Engineer: The target is ribosome-binding factor A from Blattabacterium: MGPKYKVVQFYNIIFPITSFLKIFFVFYLYSQKKSDEIMKDLIRNERLSSIFFIEIAEILNQEIFYSESKNKFLVTLIRICMSPDMNLIKGYVSIYPFLDKKTLEFIRFQSRFYRKLLSKRLRYRVKKIPKLDFYASV

The starting binder is a nanobody: QVQLVESGGGLVRPGGSLRLSCAASGSISRFYEVGWYRQAPGKQRELVARILFDGDTKYADSVKGRFTISRDNAKNAVYLQMNSLKPEDTAVYYCNAKLLTRSGREYWGQGTQVTVSS

Predicted structure:
């Protein structure tokens, strides 16, 4: 029963364990591959969201301003929320000195115009320009 | 670079009607406010009527009930229907459009003469 018996017993144990390890290793690699894909999508989405935020904020800053004689309001983009399919960006704005409904309604009315400007600014940088809509920030 | 061109002015008898038109070279949907001002000889220019982007209107007291402002974004035009015209309505009528922009930019047309006379 010396070396041959040990080898046979070792084989029986190793073969079942090796088969389970191969199955777990395949599931492990699949899980890591899926995790990496999710992480790549999250990073890309964060980069796109940052690009959109900056450019939309610049558009609002150039197209809207506060003035005692003409316009009484300062509009600041606080954040955006982009839909997963990139069909819509919700922009949340702060309006100072108070939330003027007419000013917010006008910003919303201009959403297609602002999207045109966004498209011009991001030409050759971004494949898809979502629709825009605007809401008051709470 | 928006140009406003008025039309529809002319001579009309008291009690008559005229319809002024203002054509814009660019989209009037960009403007927060569009409207009509008038200036009689020796007087300051005064607001006659204005309409906001959402259709909200305002009229001078002297024209309420007689004048109606409207806008047609598809035709890039603003209209002033003037009914029951009086000699004191005689003036040069100017189209005006105001943006809600950093510069507070507004645009003026060249004006159209309206004369109400027997």
């Amino acid at each position: 029963m010396g070396p041959k018996y040990k080898v046979v017993q070792f084989y029986n144990i190793i073969f079942p364990i090796t088969s389970f390890l191969k199955i777990f290793f395949v599931f492990y690699l699949y899980s890591q591959k899926k995790s990496d894909e999710i992480m790549k999508d999250l990073i890309r989405n964060e980069r796109l969201s940052s690009i959109f935020f900056i450019e939309i904020a610049e558009i609002l800053n150039q197209e809207i301003f506060y003035s005692e004689s003409k316009n009484k309001f300062l509009v600041t983009l606080i954040r955006i929320c982009m839909s997963p399919d990139m069909n819509l960006i919700k922009g949340y704005v702060s309006i100072y000195p108070f939330l003027d409904k007419k000013t917010l309604e006008f910003i919303r009315f201009q959403s297609r115009f602002y999207r045109k400007l966004l498209s011009k600014r991001l030409r050759y940088r971004v494949k898809k320009i979502p629709k825009l809509d605007f809401y008051a920030s709470v | 670079q928006v140009q406003l061109v008025e039309s529809g002015g002319g001579l009309v008898r008291p009690g008559g009607s005229l319809r002024l038109s203002c054509a814009a070279s660019g989209s009037i949907s960009r403007f927060y406010e569009v409207g009509w001002y008038r200036q009689a000889p020796g007087k300051q220019r005064e607001l006659v009527a204005r309409i906001l982007f959402d259709g909200d209107t305002k009229y001078a007291d002297s024209v309420k009930g007689r004048f109606t402002i409207s806008r047609d974004n598809a035709k890039n035009a603003v209209y002033l229907q003037m009914n029951s015209l009086k000699p004191e309505d005689t003036a040069v009528y100017y189209c005006n459009a105001k943006l809600l922009t950093r510069s507070g930019r507004e645009y003026w047309g060249q004006g159209t003469q309206v004369t109400v006379s027997s």

How does it sit?

Analyst: All the structures and outcomes here are computed, so they are plausible but unconfirmed by measurement. Numbering runs sequentially along each chain, with no antibody scheme.

In CDR1, Ser29 hydrogen-bonds through its backbone to target Gln110, Arg30 rests on target Phe113, and Tyr32 meets target Lys102 and Phe106. In CDR2, Phe53 lies against target Glu105, Phe106 and Phe109, while Asp54 and Asp56 form salt bridges with target Lys102. In CDR3, Leu100 touches target Asn71 and Phe106, and Thr101 and Arg102 reach the target loop at Glu63 and Phe65.

Engineer: What happens with valine in place of the binder's Phe31, leucine in place of Phe53 and serine in place of Arg102?

Analyst: A large predicted loss, with no reliable pose. The mutations shrink side chains that met the target's Phe106 helix and Phe65, but this trial cannot separate their effects.

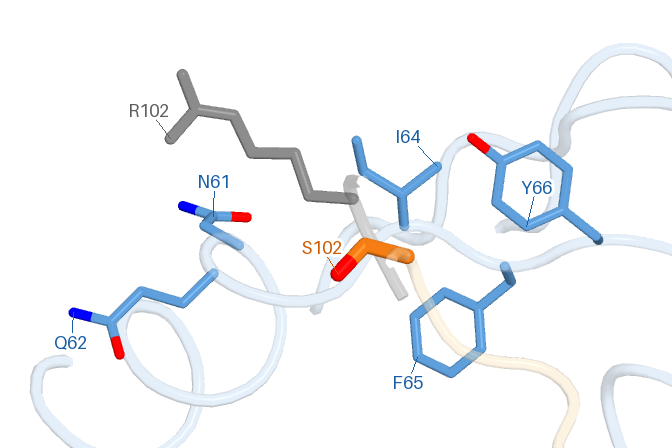
Serine in place of Arg102 near target Ile64, Phe65 and Tyr66, with the old side chain gray, the new one orange and target residues blue. Only one of the repeated predictions is pictured each time, with dashes for its possible hydrogen bonds; some don't hold up in repeat predictions, and the text doesn't count them.

Engineer: And phenylalanine in place of Leu100, methionine in place of Thr101 and glycine in place of Ser103?

Analyst: That brings a predicted gain and becomes the parent sequence, on which later mutations are made. The pose shifts: Phe100 packs against target Ile64, Phe73, Thr103 and Phe106, and Met101 against target Phe73 and Asp100. Where Ser103 grazed target Phe65, Gly103 makes backbone hydrogen bonds with target Ser67. The added packing and bonding may together outweigh Arg102 leaving target Phe65.

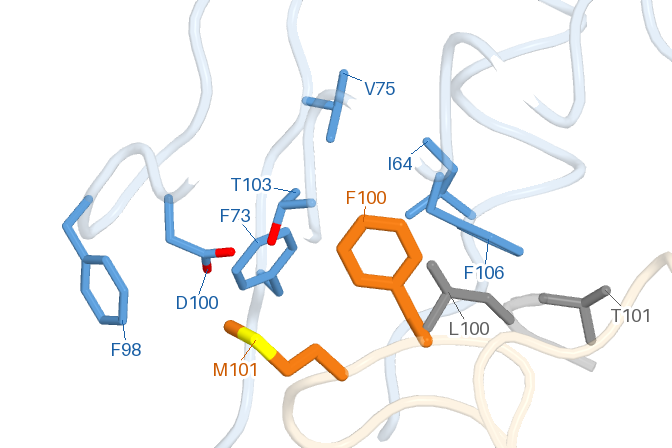
Phenylalanine in place of Leu100 and methionine in place of Thr101, with target Ile64, Phe73, Asp100 and Phe106.

Engineer: What about methionine in place of Gly103?

Analyst: It gives a predicted loss. The binder moves, the bonds to target Ser67 disappear, and Met103 finds no stable partner. Glycine probably lets the backbone approach that loop closely.

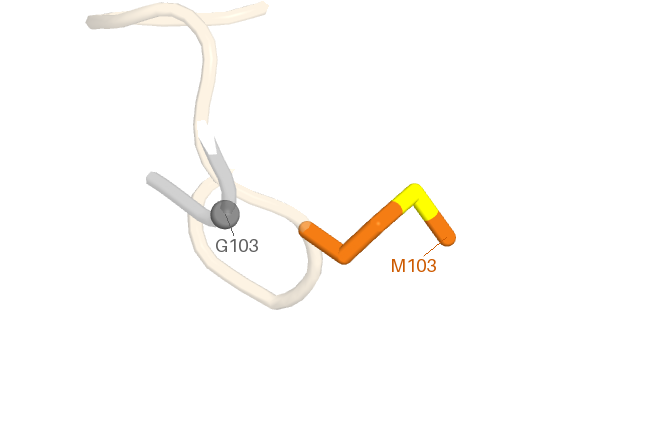
Methionine in place of Gly103, with the old binder overlaid on the new pose.

Engineer: Proline in place of Asp56?

Analyst: Also a predicted loss. The salt bridge to target Lys102 goes, and CDR3 loses contact with target Phe106 and Asp100. Either the missing charge or proline's rigid backbone could be responsible.

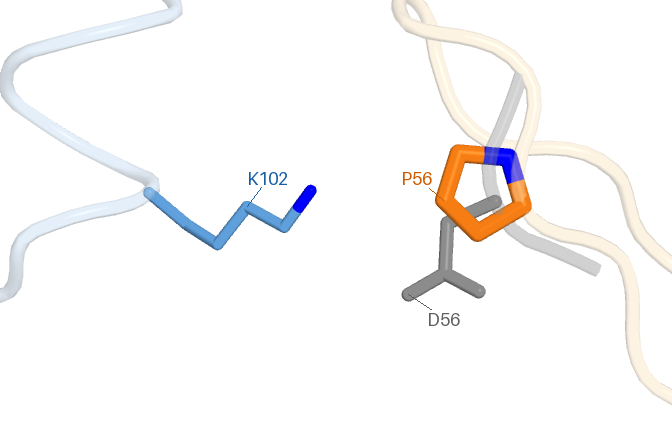
Proline in place of Asp56, with target Lys102.

Engineer: How do glutamine in place of Asp56, glutamate in place of Phe100 and asparagine in place of Met101 fare?

Analyst: They amount to a predicted loss. In a shifted pose, Gln56 offers target Lys102 a hydrogen bond instead of a salt bridge. Glu100 bonds to the backbone of target Tyr66, but neither it nor Asn101 covers target Phe73. Polar groups may be poor substitutes for that hydrophobic packing.

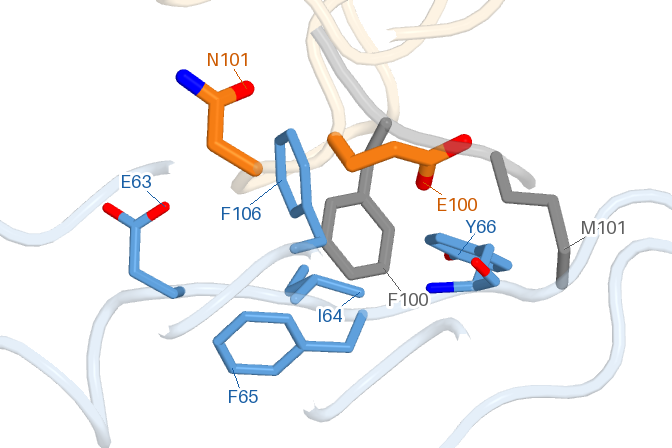
Glutamate in place of Phe100 and asparagine in place of Met101 near target Ile64, Tyr66 and Phe106, with the old binder overlaid on the new pose.

Engineer: Serine in place of both Arg30 and Phe31, with isoleucine in place of Gly104?

Analyst: The predicted loss is large, and no dependable pose emerges. In the parent sequence, Arg30 pairs with target Glu63 and rests on target Phe113, while the other two hardly reach the target. That makes Arg30 a suspect, though it is not isolated.

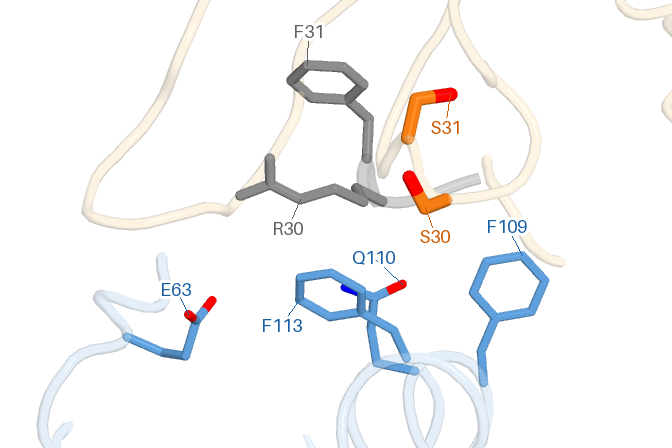
Serine in place of Arg30 and Phe31, with target Glu63, Phe109, Gln110 and Phe113.

Engineer: What of glycine in place of Arg30, serine in place of Asp54 and proline in place of Asp56?

Analyst: Another large predicted loss, with the binder's placement uncertain. All three original residues formed salt bridges, to target Glu63 or Lys102, so the binder plausibly loses anchors on both loop and helix.

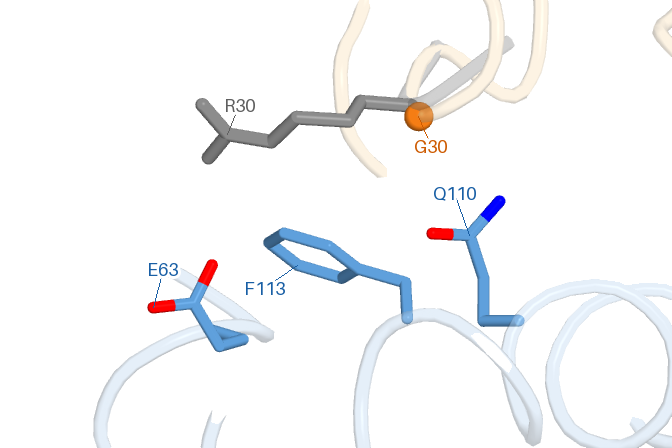
Glycine in place of Arg30, overlaid on the earlier pose, with target Glu63, Gln110 and Phe113.

Engineer: And leucine in place of Phe53, alone?

Analyst: That one mutation causes a large predicted loss and leaves no trustworthy pose. Leucine is still hydrophobic, but apparently cannot replace a flat ring against target Glu105, Phe106 and Phe109. This could also account for the first trial.

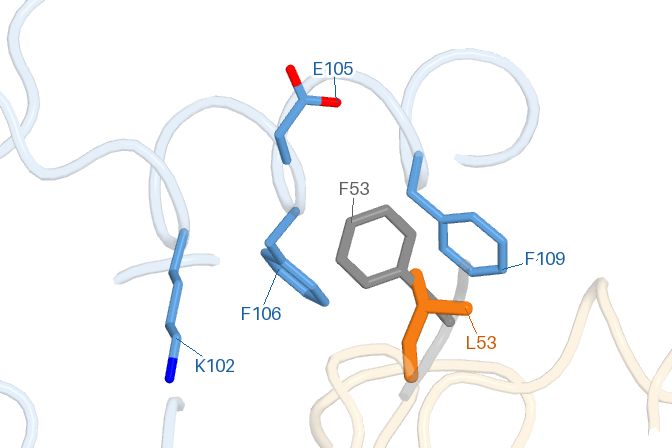
Leucine in place of Phe53, with target Lys102, Glu105, Phe106 and Phe109.

Engineer: Threonine in place of Arg30, aspartate in place of Leu52 and tryptophan in place of Phe53?

Analyst: A large predicted loss, again without a settled pose. The trial removes the charge paired with target Glu63, replaces a nonpolar contact on target Lys102 and enlarges the ring against the helix. Any of these might contribute.

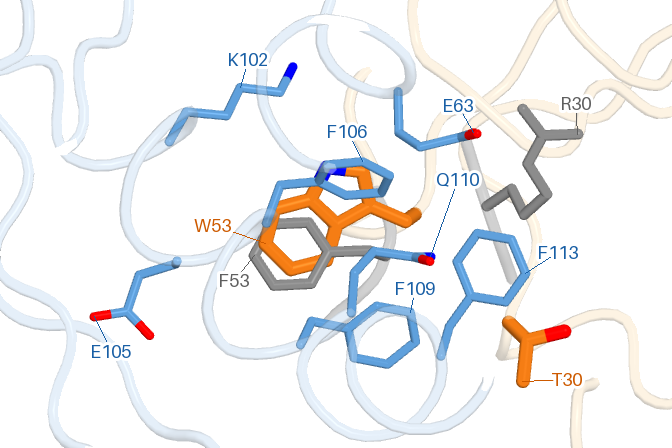
Tryptophan in place of Phe53 and threonine in place of Arg30, with target Glu63, Phe106, Phe109 and Phe113.

Engineer: What about arginine in place of Lys98, proline in place of Phe100 and serine in place of Arg102?

Analyst: This is a large predicted gain, and all three enter the parent sequence. The pose shifts, and Pro100 keeps contact with target Phe106 while forming a backbone-to-backbone hydrogen bond with target Ile64. Lys98 had no stable partner, whereas Arg98 lies on target Tyr66, albeit near the positive target Lys70. Ser102 gives up arginine's packing on target Phe73 and Phe98.

Elsewhere, binder Arg50 gains a salt bridge to target Glu68, and Arg30 a hydrogen bond to target Gln110. Proline may shape CDR3 to suit the target loop, but the credit belongs to the set.

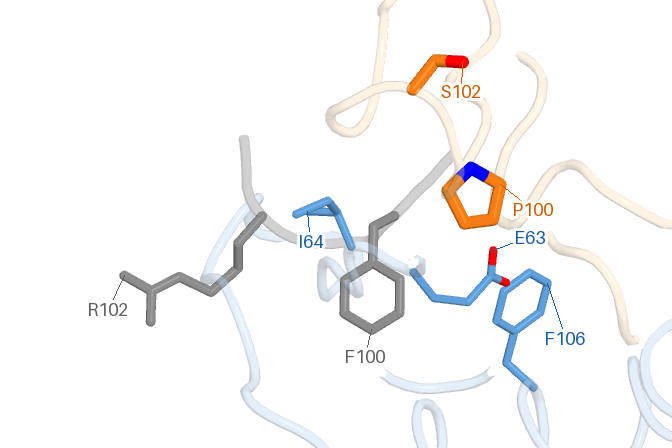
Proline in place of Phe100 and serine in place of Arg102 near target Glu63, Ile64 and Phe106, with the old binder overlaid on the new pose.

Engineer: Tryptophan in place of Asp56, lysine in place of Pro100 and threonine in place of Met101?

Analyst: Together they produce a large predicted loss, and the binder cannot be placed reliably. Asp56 only brushes target Lys102 in this parent sequence, so disturbing Pro100 on target Phe106 or Met101 on target Phe113 may matter more, though tryptophan's bulk could also interfere.

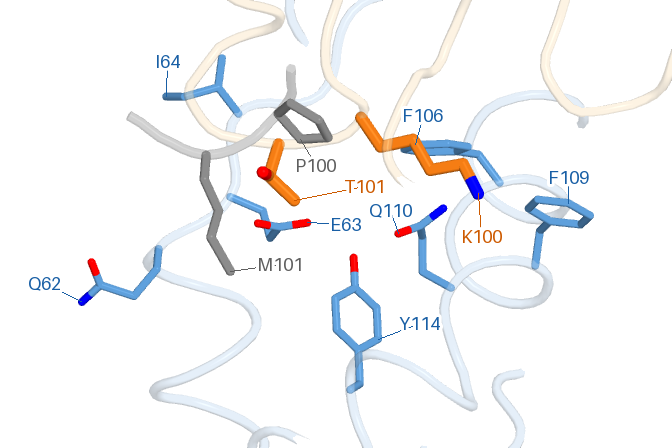
Lysine in place of Pro100 and threonine in place of Met101, overlaid on the earlier pose, with target Ile64, Phe106 and Gln110.

Engineer: How does tryptophan in place of Phe53 do by itself?

Analyst: It shows a large predicted loss. Tryptophan touches the same target Glu105, Phe106 and Phe109, so local contacts do not explain it. However, Arg30 loses its salt bridge to target Glu63 and Tyr32 leaves target Lys102, suggesting that the larger ring disturbs the wider fit.

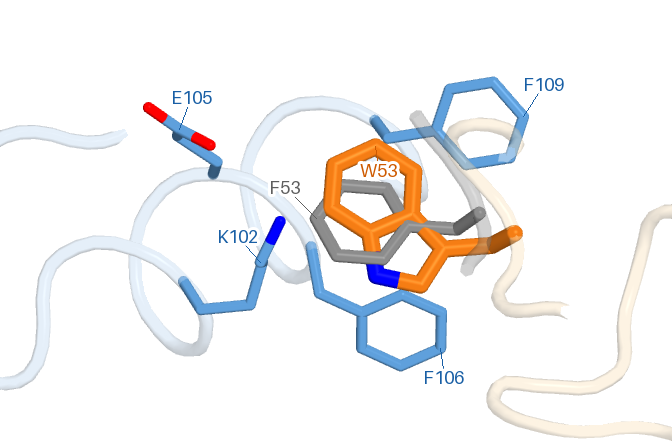
Tryptophan in place of Phe53, with target Glu105, Phe106 and Phe109.

Engineer: Valine in place of Tyr32, lysine in place of Arg50 and phenylalanine in place of Asp56?

Analyst: The result is a large predicted loss with no convincing pose. Valine lacks the ring that met target Lys102 and Phe106, and lysine may not reach target Glu68 as arginine does. Each mutation's share is unknown.

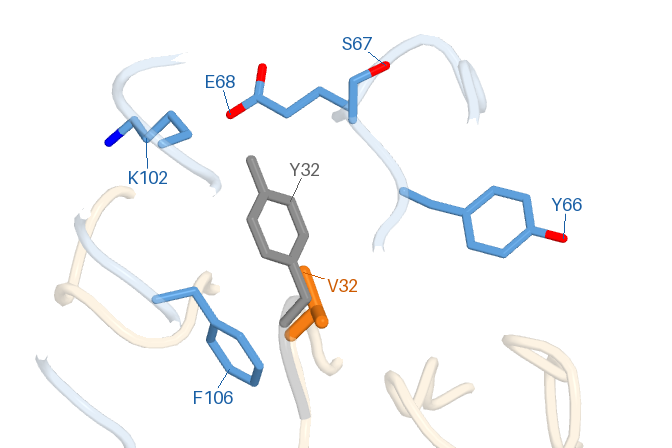
Valine in place of Tyr32, with target Glu68, Lys102 and Phe106.

Engineer: And threonine in place of Tyr32, leucine in place of Pro100 and phenylalanine in place of Gly103?

Analyst: Here too the predicted loss is large and the pose unresolved. Two contacts with target Phe106 change at once, and a bulky ring may crowd the spot where glycine skimmed target Ile64 and Tyr66.

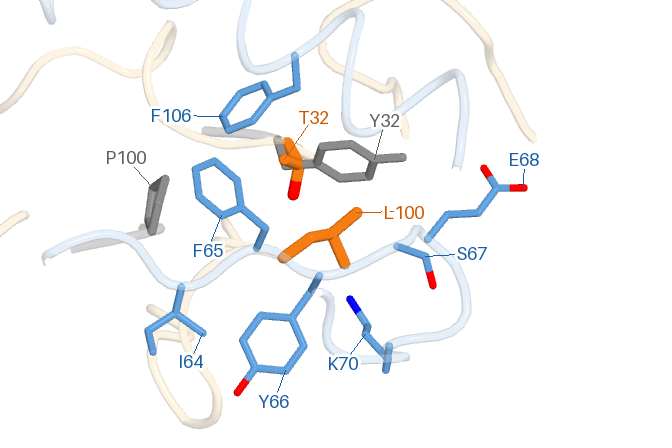
Leucine in place of Pro100 and threonine in place of Tyr32, overlaid on the earlier pose, with target Ile64, Tyr66 and Phe106.

Engineer: What does tyrosine in place of Glu33 do?

Analyst: It yields a predicted gain and joins the parent sequence. Glu33 barely reached target Glu68 and Lys70, whereas Tyr33 packs against that glutamate. Binder Arg50 adds packing there, Arg98 bonds to its backbone, and Phe53 reaches target Lys102, although Ser29, Tyr32 and Leu52 each lose a contact. A neutral ring probably suits target Glu68 better than another negative charge.

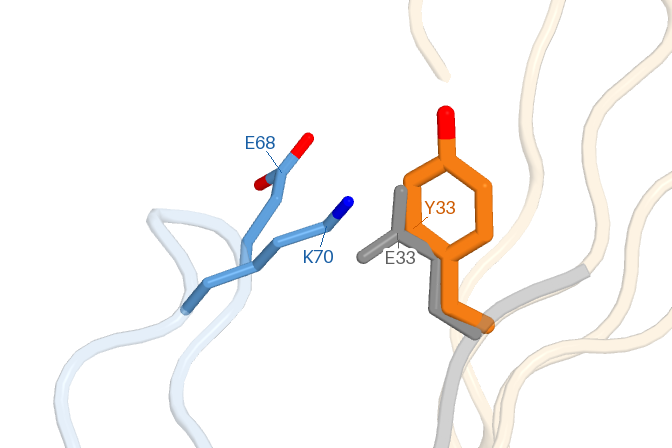
Tyrosine in place of Glu33, with target Glu68 and Lys70.

Engineer: Phenylalanine in place of Tyr32, proline in place of Arg98 and isoleucine in place of Pro100?

Analyst: That combination is a predicted loss. Phe32 still meets target Phe106 but leaves target Glu68, and Pro98 loses arginine's bond to that residue's backbone. Ile100 keeps the backbone bond with target Ile64, which therefore does not require proline, but drops the packing on target Glu63 and Phe65. Reduced contact along the loop is a likely cause.

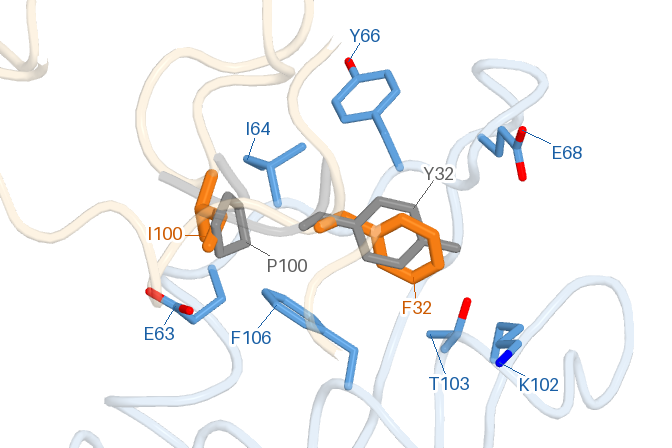
Phenylalanine in place of Tyr32 and isoleucine in place of Pro100, with target Ile64, Glu68, Lys102 and Phe106.

Engineer: Which design comes out best overall?

Analyst: The one that adds Tyr33, a large predicted gain over the start with a confidently modelled interface: QVQLVESGGGLVRPGGSLRLSCAASGSISRFYYVGWYRQAPGKQRELVARILFDGDTKYADSVKGRFTISRDNAKNAVYLQMNSLKPEDTAVYYCNARLPMSGGREYWGQGTQVTVSS

It carries Tyr33, Arg98, Pro100, Met101, Ser102 and Gly103.

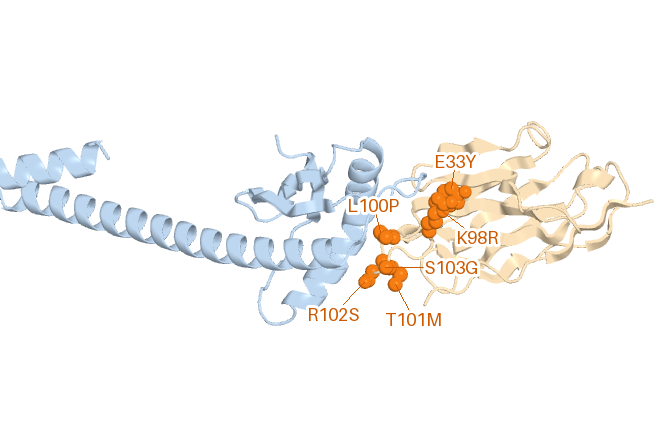
The final complex, with the target pale blue, the binder pale orange and side chains that differ from the start as orange spheres.

Engineer: So what does this target want from a binder?

Analyst: The predictions favor covering its aromatic helix face while holding the loop from Glu63 to Lys70. The clearest preference is phenylalanine at binder position 53, against target Phe106 and Phe109. Single mutations also support tyrosine over glutamate at 33 and, in an earlier pose, glycine at 103 and aspartate at 56.

Combined trials and contacts suggest an aromatic ring at 32 and proline at 100 against target Phe106, with a backbone bond to target Ile64. Around these, they favor Arg30 for target Glu63, Arg50 and Arg98 for target Glu68, Asp54 for target Lys102, and binder Glu106 for target Lys70.

They disfavor leucine or tryptophan at 53, bulk at 103, proline at 56, and combinations that remove Arg30, shrink Tyr32 or put a charge at 100.